The starting design is a helical minibinder of 86 residues, set against a 2Fe-2S ferredoxin-type domain-containing protein from Myxococcales.

Target sequence: MPEITFESSDGSQKKTVNAPEGGALADLCDDHAAPIPFSCRSASCATCHIEVIEGADALLPPEEEELDVLDAVCSKPPKYRLACCAKLRAGAGKVIVRAQNEY

Starting design: SMYSKKLLKALEEIVKIAKKEGEKVSTVIHNILREAHKYGVKSIDEAIEVLKEARKDSKHPKYFKVLIKDLEAHKDSPKLIAILNN

Predicted complex (target, then binder):
């Protein structure tokens, strides 16, 4: 069953979503109140920075704007991503991501 | 300059260490605010201006750009404001 788990930075909150058709992580988070912080939603800040604990290959590869922010903060894909830019492949297996920042 | 050169050098060092150690950006922001507080910075808006000044001659201008954007995005955070009030 395709599913993605979103974890808060301290691990105290988790939300697991069944997402057989994939989709933008930002939309999945909004629809299910997942514990990933968002702000700019346009690859200009690091608010939505996540670590991919499991299933990194189930996310579409990052595009240039995401890569620029990750590089600026010395963060390497596919282990680290910006959730606002990430999209889950349809039919993906198990994915686990964890928020990195807490404000 | 309106800002202490010691503060600006300390911020440069915080960023240098953060890049070397792979620290979380929000942790770096907390450390920067604690340091700025030692020099009398009392508001998030002032801290943003200090970061902009530090960026001008930094060896890590792209990192400072992300810090500025991130702090701007969270300027109403009670946790961040509290750092500057204690």
């Amino acid at each position: 069953m395709p599913e993605i788990t979103f974890e808060s930075s301290d691990g105290s909150q988790k939300k697991t979503v069944n997402a057989p058709e994939g989709g933008a992580l930002a939309d999945l988070c909004d629809d299910h109140a997942a514990p990933i912080p968002f702000s700019c939603r346009s690859a200009s800040c690091a608010t939505c920075h996540i670590e991919v604990i499991e299933g990194a290959d189930a996310l579409l590869p990052p595009e240039e704007e995401e890569l620029d922010v990750l590089d600026a903060v010395c963060s390497k894909p596919p282990k680290y991503r910006l959730a606002c830019c990430a999209k889950l492949r349809a039919g993906a297996g198990k994915v686990i991501v964890r928020a990195q920042n807490e404000y | 300059s309106m800002y202490s050169k010691k503060l600006l050098k300390a911020l440069e060092e915080i960023v240098k260490i953060a890049k070397k150690e792979g620290e979380k950006v929000s942790t770096v922001i907390h450390n920067i605010l604690r340091e700025a507080h030692k020099y009398g910075v009392k508001s998030i808006d002032e801290a943003i201006e200090v970061l902009k000044e530090a960026r001008k001659d930094s060896k890590h201008p792209k990192y400072f750009k992300v810090l500025i954007k991130d702090l701007e995005a969270h300027k109403d955070s009670p946790k961040l404001i509290a750092i500057l009030n204690n």

The binder engages the target mainly through helices 2 and 4. On helix 2, Val25 and Ser26 hydrogen-bond to the target's C-terminal tail. On helix 4, Asp70 and His74 bond to Thr47 in a target loop and lie against the tail's last residue, Tyr103, while the binder's Lys62, Tyr63 and Val66 cover Ala72 and Val73 on a target helix. Lys79, on binder helix 5, forms a salt bridge with target Glu102. However plausible, the structures and binding effects described here are computed predictions, not measurements. Each trial mutates the working design, the best so far, and is compared with it.

## Trial 1: K69S and H74N

Together, K69S and H74N on helix 4 are predicted to stabilize the complex. Lys69 only rests against target Cys45, whereas Ser69 also hydrogen-bonds to the backbone of target Ser44. Asn74 preserves the histidine's bond to target Thr47. Nearby, the binder's Ile29 and Leu80 meet target Tyr103 and its Ala73 backbone bonds to target Ser39, although Val25 leaves target Ala46. Smaller side chains may allow a closer fit, but neither mutation can be credited alone. Both are carried forward.

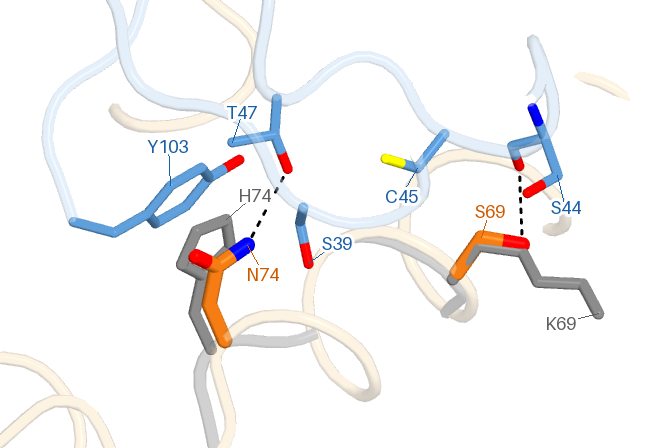
K69S and H74N, with old side chains in gray, new ones in orange, and target Ser39, Ser44, Cys45, Thr47 and Tyr103 in blue. Here and below, any dashes link polar atoms that lie close in one sampled model; the text counts only contacts that most of the models share.

## Trial 2: H30K and H37K

The helix 2 mutations H30K and H37K are predicted to stabilize the complex, and both join the working design. His30 only grazes target Glu102, but Lys30 hydrogen-bonds to its backbone, and binder Ser77 comes into contact with target Tyr103. A positive charge plausibly suits this acidic end of the target. Position 37 makes no lasting contact with either side chain, although its new charge could contribute from a distance.

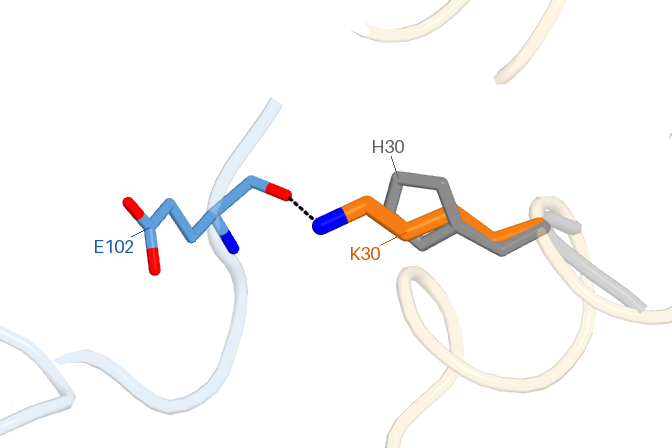
H30K beside target Glu102.

## Trial 3: K30Y and Y63V

Combining K30Y on helix 2 with Y63V on helix 4 is predicted to destabilize the complex. Tyr30 still bonds to the backbone of target Glu102. Val63, however, loses the tyrosine's contact with target Val73 and scarcely reaches the adjacent Ala72. Reduced nonpolar contact is a likely cost, though the lost charge at position 30 may also matter. Neither mutation is kept.

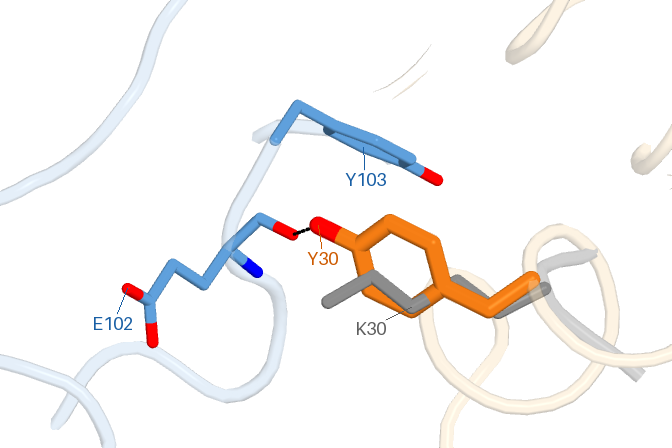
K30Y with target Glu102 and Tyr103.

## Trial 4: K24S

K24S, in the loop before helix 2, is predicted to stabilize the complex. Where lysine leans against target Gln100, serine hydrogen-bonds to its backbone. Binder Ala73 also gains contact with target Cys45, and Asp70 recovers a bond to target Thr47 seen in the starting design. A short hydroxyl side chain probably secures the tail better than a long, flexible one. Ser24 enters the working design.

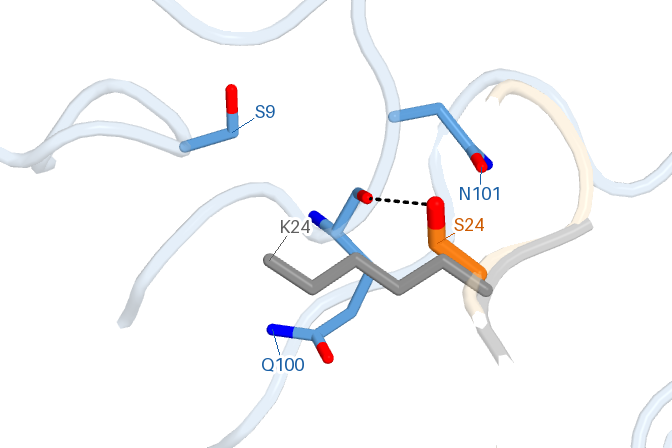
K24S with target Ser9, Gln100 and Asn101.

## Trial 5: S69E and N74L

S69E and N74L, both on helix 4, are predicted to destabilize the complex greatly and are discarded. Glu69 touches target Ser44 and Cys45 without the serine's hydrogen bond. Leu74 stays against target Tyr103 but has no polar group to offer Thr47. The bonds from binder Ser24 and Ala73 also disappear. Leaving the target hydroxyl without this partner, or crowding a carboxylate against the loop, could explain the result.

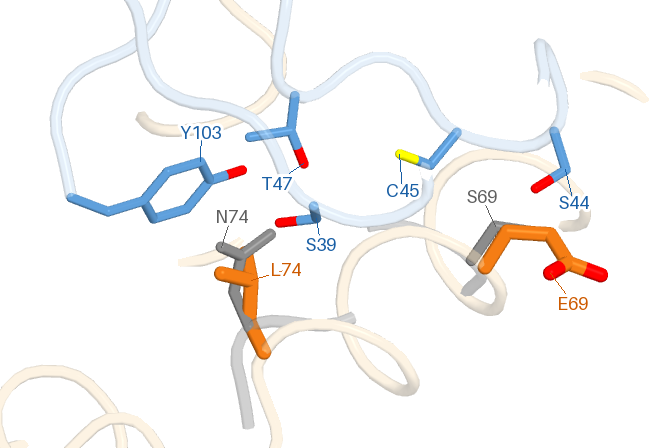
S69E and N74L among target Ser39, Ser44, Cys45, Thr47 and Tyr103.

## Trial 6: A10P and S69A

With A10P on helix 1 and S69A on helix 4, predicted stability is about the same. Ala69 keeps contact with target Cys45 but cannot make the serine's bond to Ser44. The binder's Ala73 also loses its contact with target Cys45, and its Ser77 a bond to the backbone of target Tyr103. Position 10 lies outside the interface, which may explain why a normally helix-disrupting proline has no evident cost. The pair is not adopted.

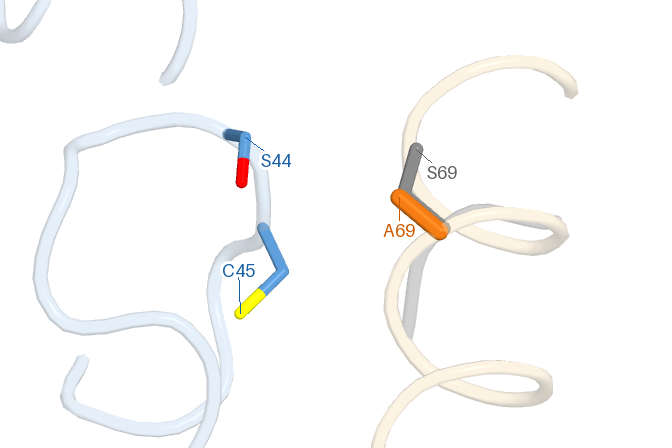
S69A beside target Ser44 and Cys45.

## Trial 7: S69A

On its own, S69A is predicted neither to stabilize nor to destabilize the complex. The bond to target Ser44 goes, and target Cys45 stays against binder residue 69 while parting from Ala73. The hydroxyl therefore appears dispensable, suggesting that small size matters more at this position. The working design retains Ser69.

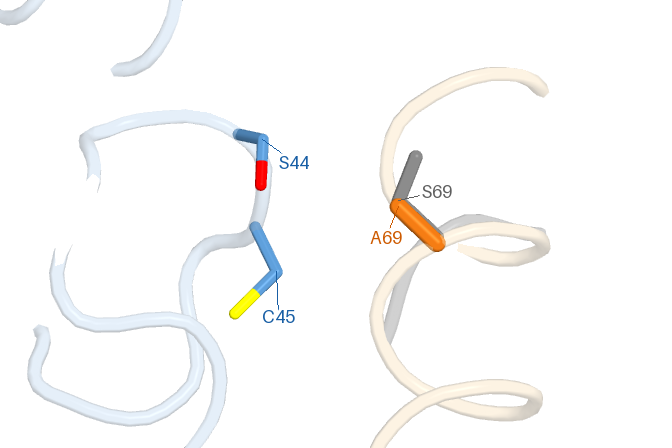
S69A with target Ser44 and Cys45.

## Trial 8: K16D and S69A

Pairing K16D with S69A leaves predicted stability essentially unchanged, and neither is kept. Ala69 again gives up the bond to target Ser44, and binder Ala73 and Ser77 lose the same interactions as in trial 6. Position 16, on helix 1, has no persistent target partner, which probably explains its tolerance of a charge reversal.

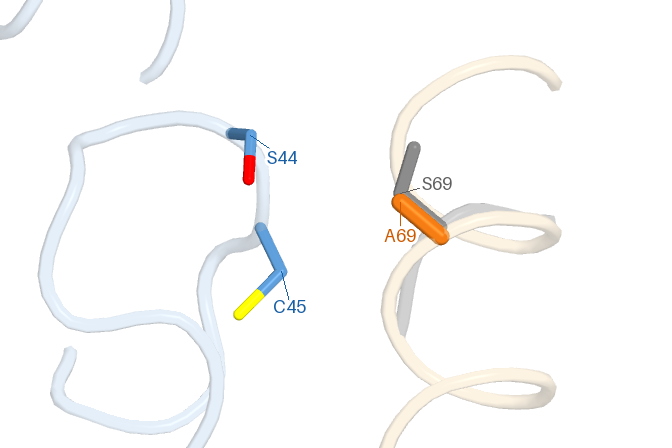
S69A next to target Ser44 and Cys45.

## Trial 9: S24T and I29D

The loop mutation S24T and the helix 2 mutation I29D are predicted to destabilize the complex severely. Despite its hydroxyl, Thr24 touches target Gln100 without bonding to it. Asp29 hardly reaches target Tyr103, which Ile29 lies against, and that tyrosine also loses its contact with binder Leu80 and its bond to Ser77. A charge in the ring's nonpolar surroundings is a plausible cause, although the two effects are not separated. Both mutations are dropped.

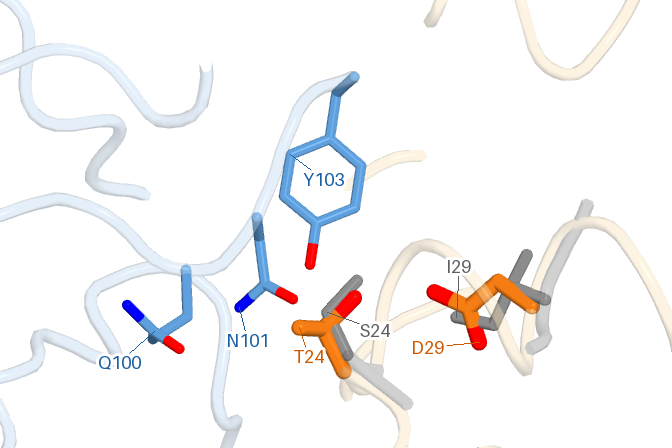
S24T and I29D with target Gln100, Asn101 and Tyr103.

## Trial 10: E53D and A54I

E53D and A54I make no appreciable difference to predicted stability. These helix 3 positions lie away from the target before and after mutation, so a shorter acid and a bulkier hydrophobic residue presumably have little to act on. The links from binder Ala73 to target Cys45 and from Ser77 to the target backbone lapse without evident penalty. The working design stands.

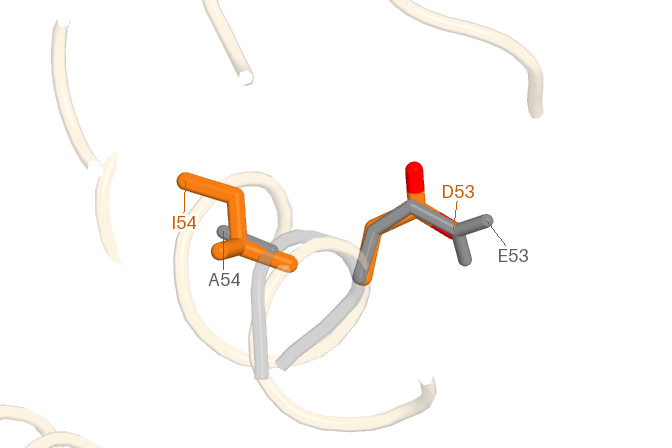
E53D and A54I, with no target residue near enough to draw.

## Trial 11: K62E and V66T

On helix 4, K62E and V66T are predicted to destabilize the complex and are set aside. Glu62 largely withdraws from target Ala72, perhaps repelled by the neighbouring Asp71. Thr66 still meets target Val73, but brings a hydroxyl to a nonpolar contact. Farther along the binder, Ser69 and Ser77 lose their hydrogen bonds and Asp70 no longer lies against target Tyr103. Either mutation could be responsible.

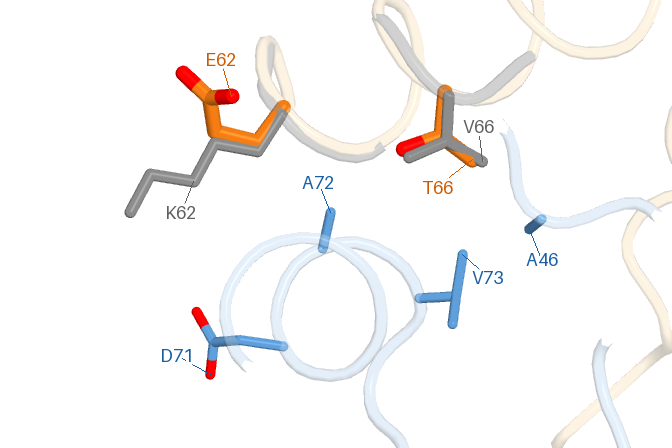
K62E and V66T with target Ala46, Asp71, Ala72 and Val73.

## Trial 12: K19E and S77A

After K19E on helix 1 and S77A in the loop following helix 4, the complex is predicted to be about as stable as before. Glu19 contacts target Cys74 as the lysine does, so the sign of the charge seems unimportant. Ala77 remains against target Tyr103 without the serine's bond to its backbone, which appears to contribute little. Neither mutation is carried forward.

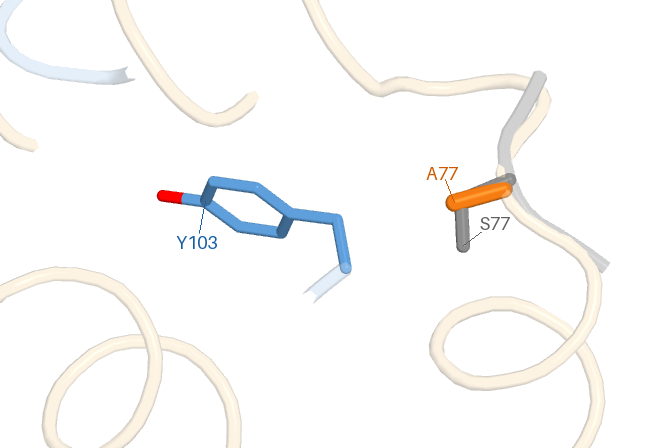
S77A beside target Tyr103.

## Trial 13: S26P and N74S

S26P on helix 2 and N74S on helix 4 are predicted to destabilize the complex sharply and are rejected. This variant cannot be placed reliably on the target, so its contacts are unknown. In the working design, Ser26 bonds to target Asn101 and Glu102, and Asn74 to target Thr47. Proline lacks both a hydroxyl and a backbone NH, and serine may be too short at position 74, so both sites could suffer.

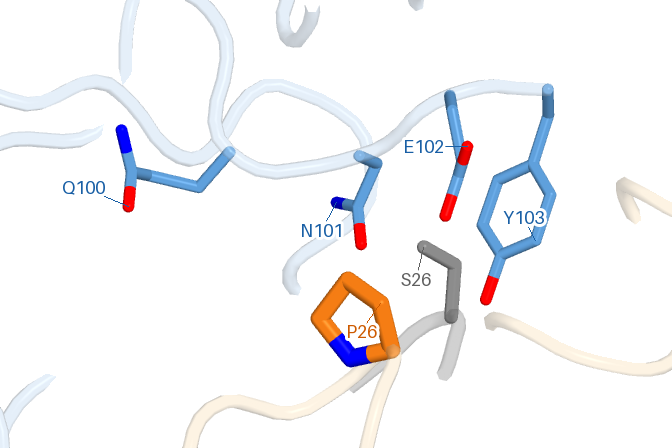
S26P with target Gln100, Asn101, Glu102 and Tyr103.

## Trial 14: S24K and K79T

The reversion S24K, together with K79T on helix 5, is predicted to destabilize the complex. Lys24 trades the bond to target Gln100 for simple contact. Thr79 cannot form the salt bridge with target Glu102 and only brushes Tyr103. Trial 4 suggests that the reversion is costly in itself, leaving the value of the salt bridge uncertain. The working design is unchanged.

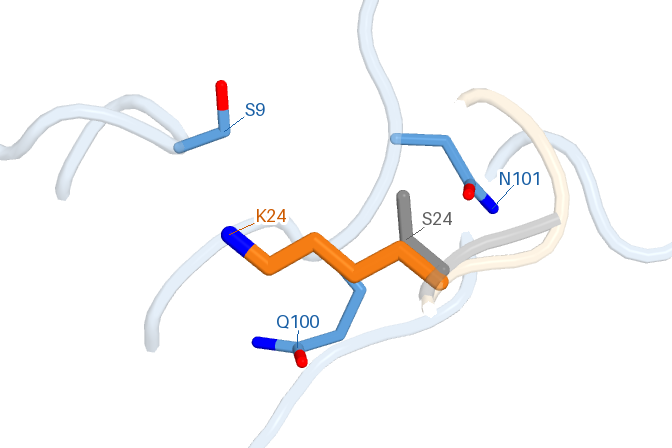
S24K with target Ser9, Gln100 and Asn101.

## Trial 15: D70S and N74T

Introducing D70S and N74T on helix 4 is predicted to destabilize the complex strongly. Asp70 bonds to the target backbone at Ala46 and Thr47 and to the side chains of Thr47 and Tyr103, whereas Ser70 keeps only the bond to Ala46. Thr74 touches target Tyr103 but no longer bonds to Thr47, and binder Leu80 parts from the tyrosine. These shorter side chains probably cannot bridge the target's loop and tail. Neither is retained.

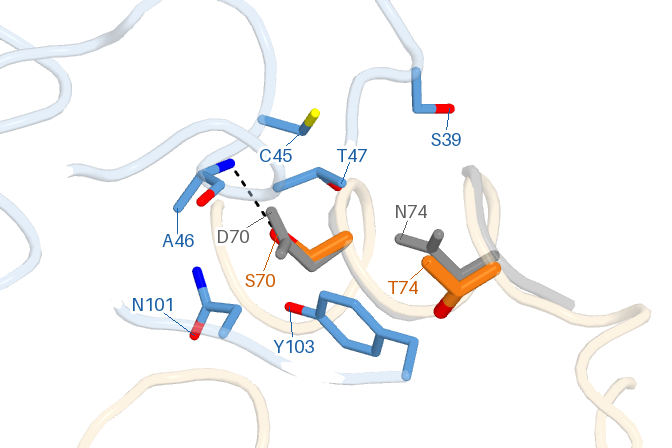
D70S and N74T among target Ser39, Cys45, Ala46, Thr47, Asn101 and Tyr103.

## Trial 16: I17T

I17T, on helix 1, is predicted to leave stability much as it was. Neither side chain engages the target consistently, so the added polarity probably has little bearing on the interface. The links from binder Ala73 to target Cys45 and from Ser77 to the target backbone again prove expendable. Ile17 stays.

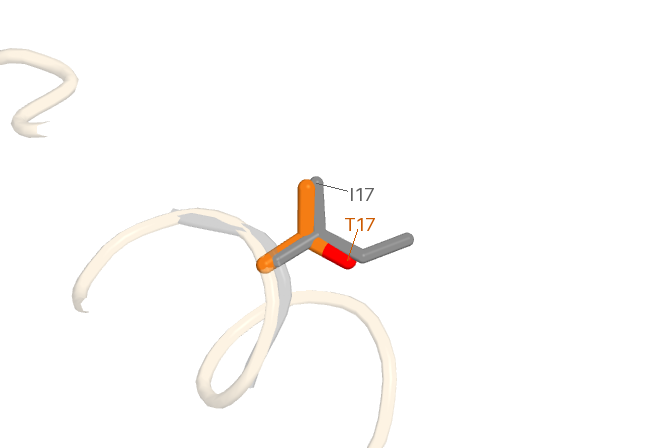
I17T, with no target residue close enough to show.

## Trial 17: I68T

For I68T, the predicted effect on stability is negligible. Although position 68 belongs to helix 4, neither isoleucine nor threonine holds a contact with the target there, which may explain the tolerance. The same peripheral interactions lapse as in trial 16, and the mutation is not kept.

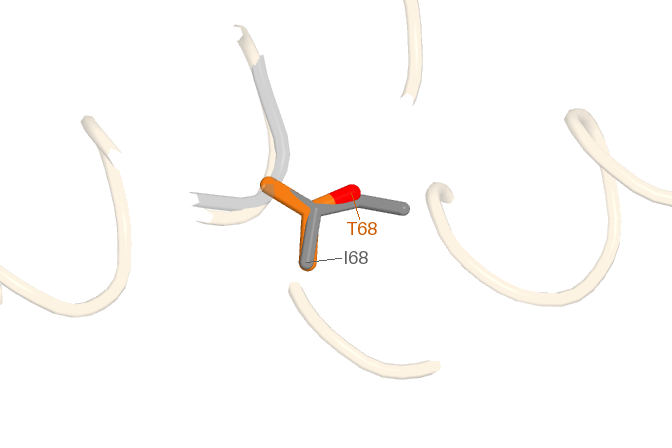
I68T, with no target residue within drawing range.

## The final design

The best design overall emerges from trial 4 and carries K24S, H30K, H37K, K69S and H74N. These mutations are predicted to stabilize the complex greatly relative to the start, and the interface is modelled with confidence.

Final design: SMYSKKLLKALEEIVKIAKKEGESVSTVIKNILREAKKYGVKSIDEAIEVLKEARKDSKHPKYFKVLISDLEANKDSPKLIAILNN

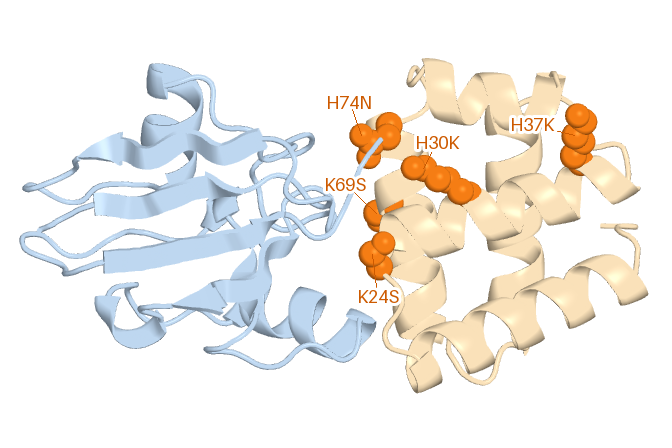
The whole final complex, with the target in pale blue, the binder in pale orange and side chains that differ from the start as orange spheres.

The predictions favor a binder that holds both the target's C-terminal tail and its Ser44 to Thr47 loop. Along the tail, they favor serine at binder positions 24 and 26, lysines at 30 and 79 near target Glu102, and nonpolar Ile29 and Leu80 around target Tyr103. At the loop, they favor Asp70 and Asn74 as hydrogen-bonding partners, with a small residue, serine or alanine, at 69. Over target Ala72 and Val73, they favor the binder's Lys62, Tyr63 and Val66. Only the preferences at 24 and 69 are tested singly, and the rest are inferred from paired mutations or modelled contacts.

Mutations tried away from the interface mostly change little. Within it, the predictions argue against variants with lysine at 24, proline at 26, an acid at 29, 62 or 69, a smaller side chain at 63 or a polar one at 66, and against replacements at 70 and 74 that give up the hydrogen bonds to target Thr47.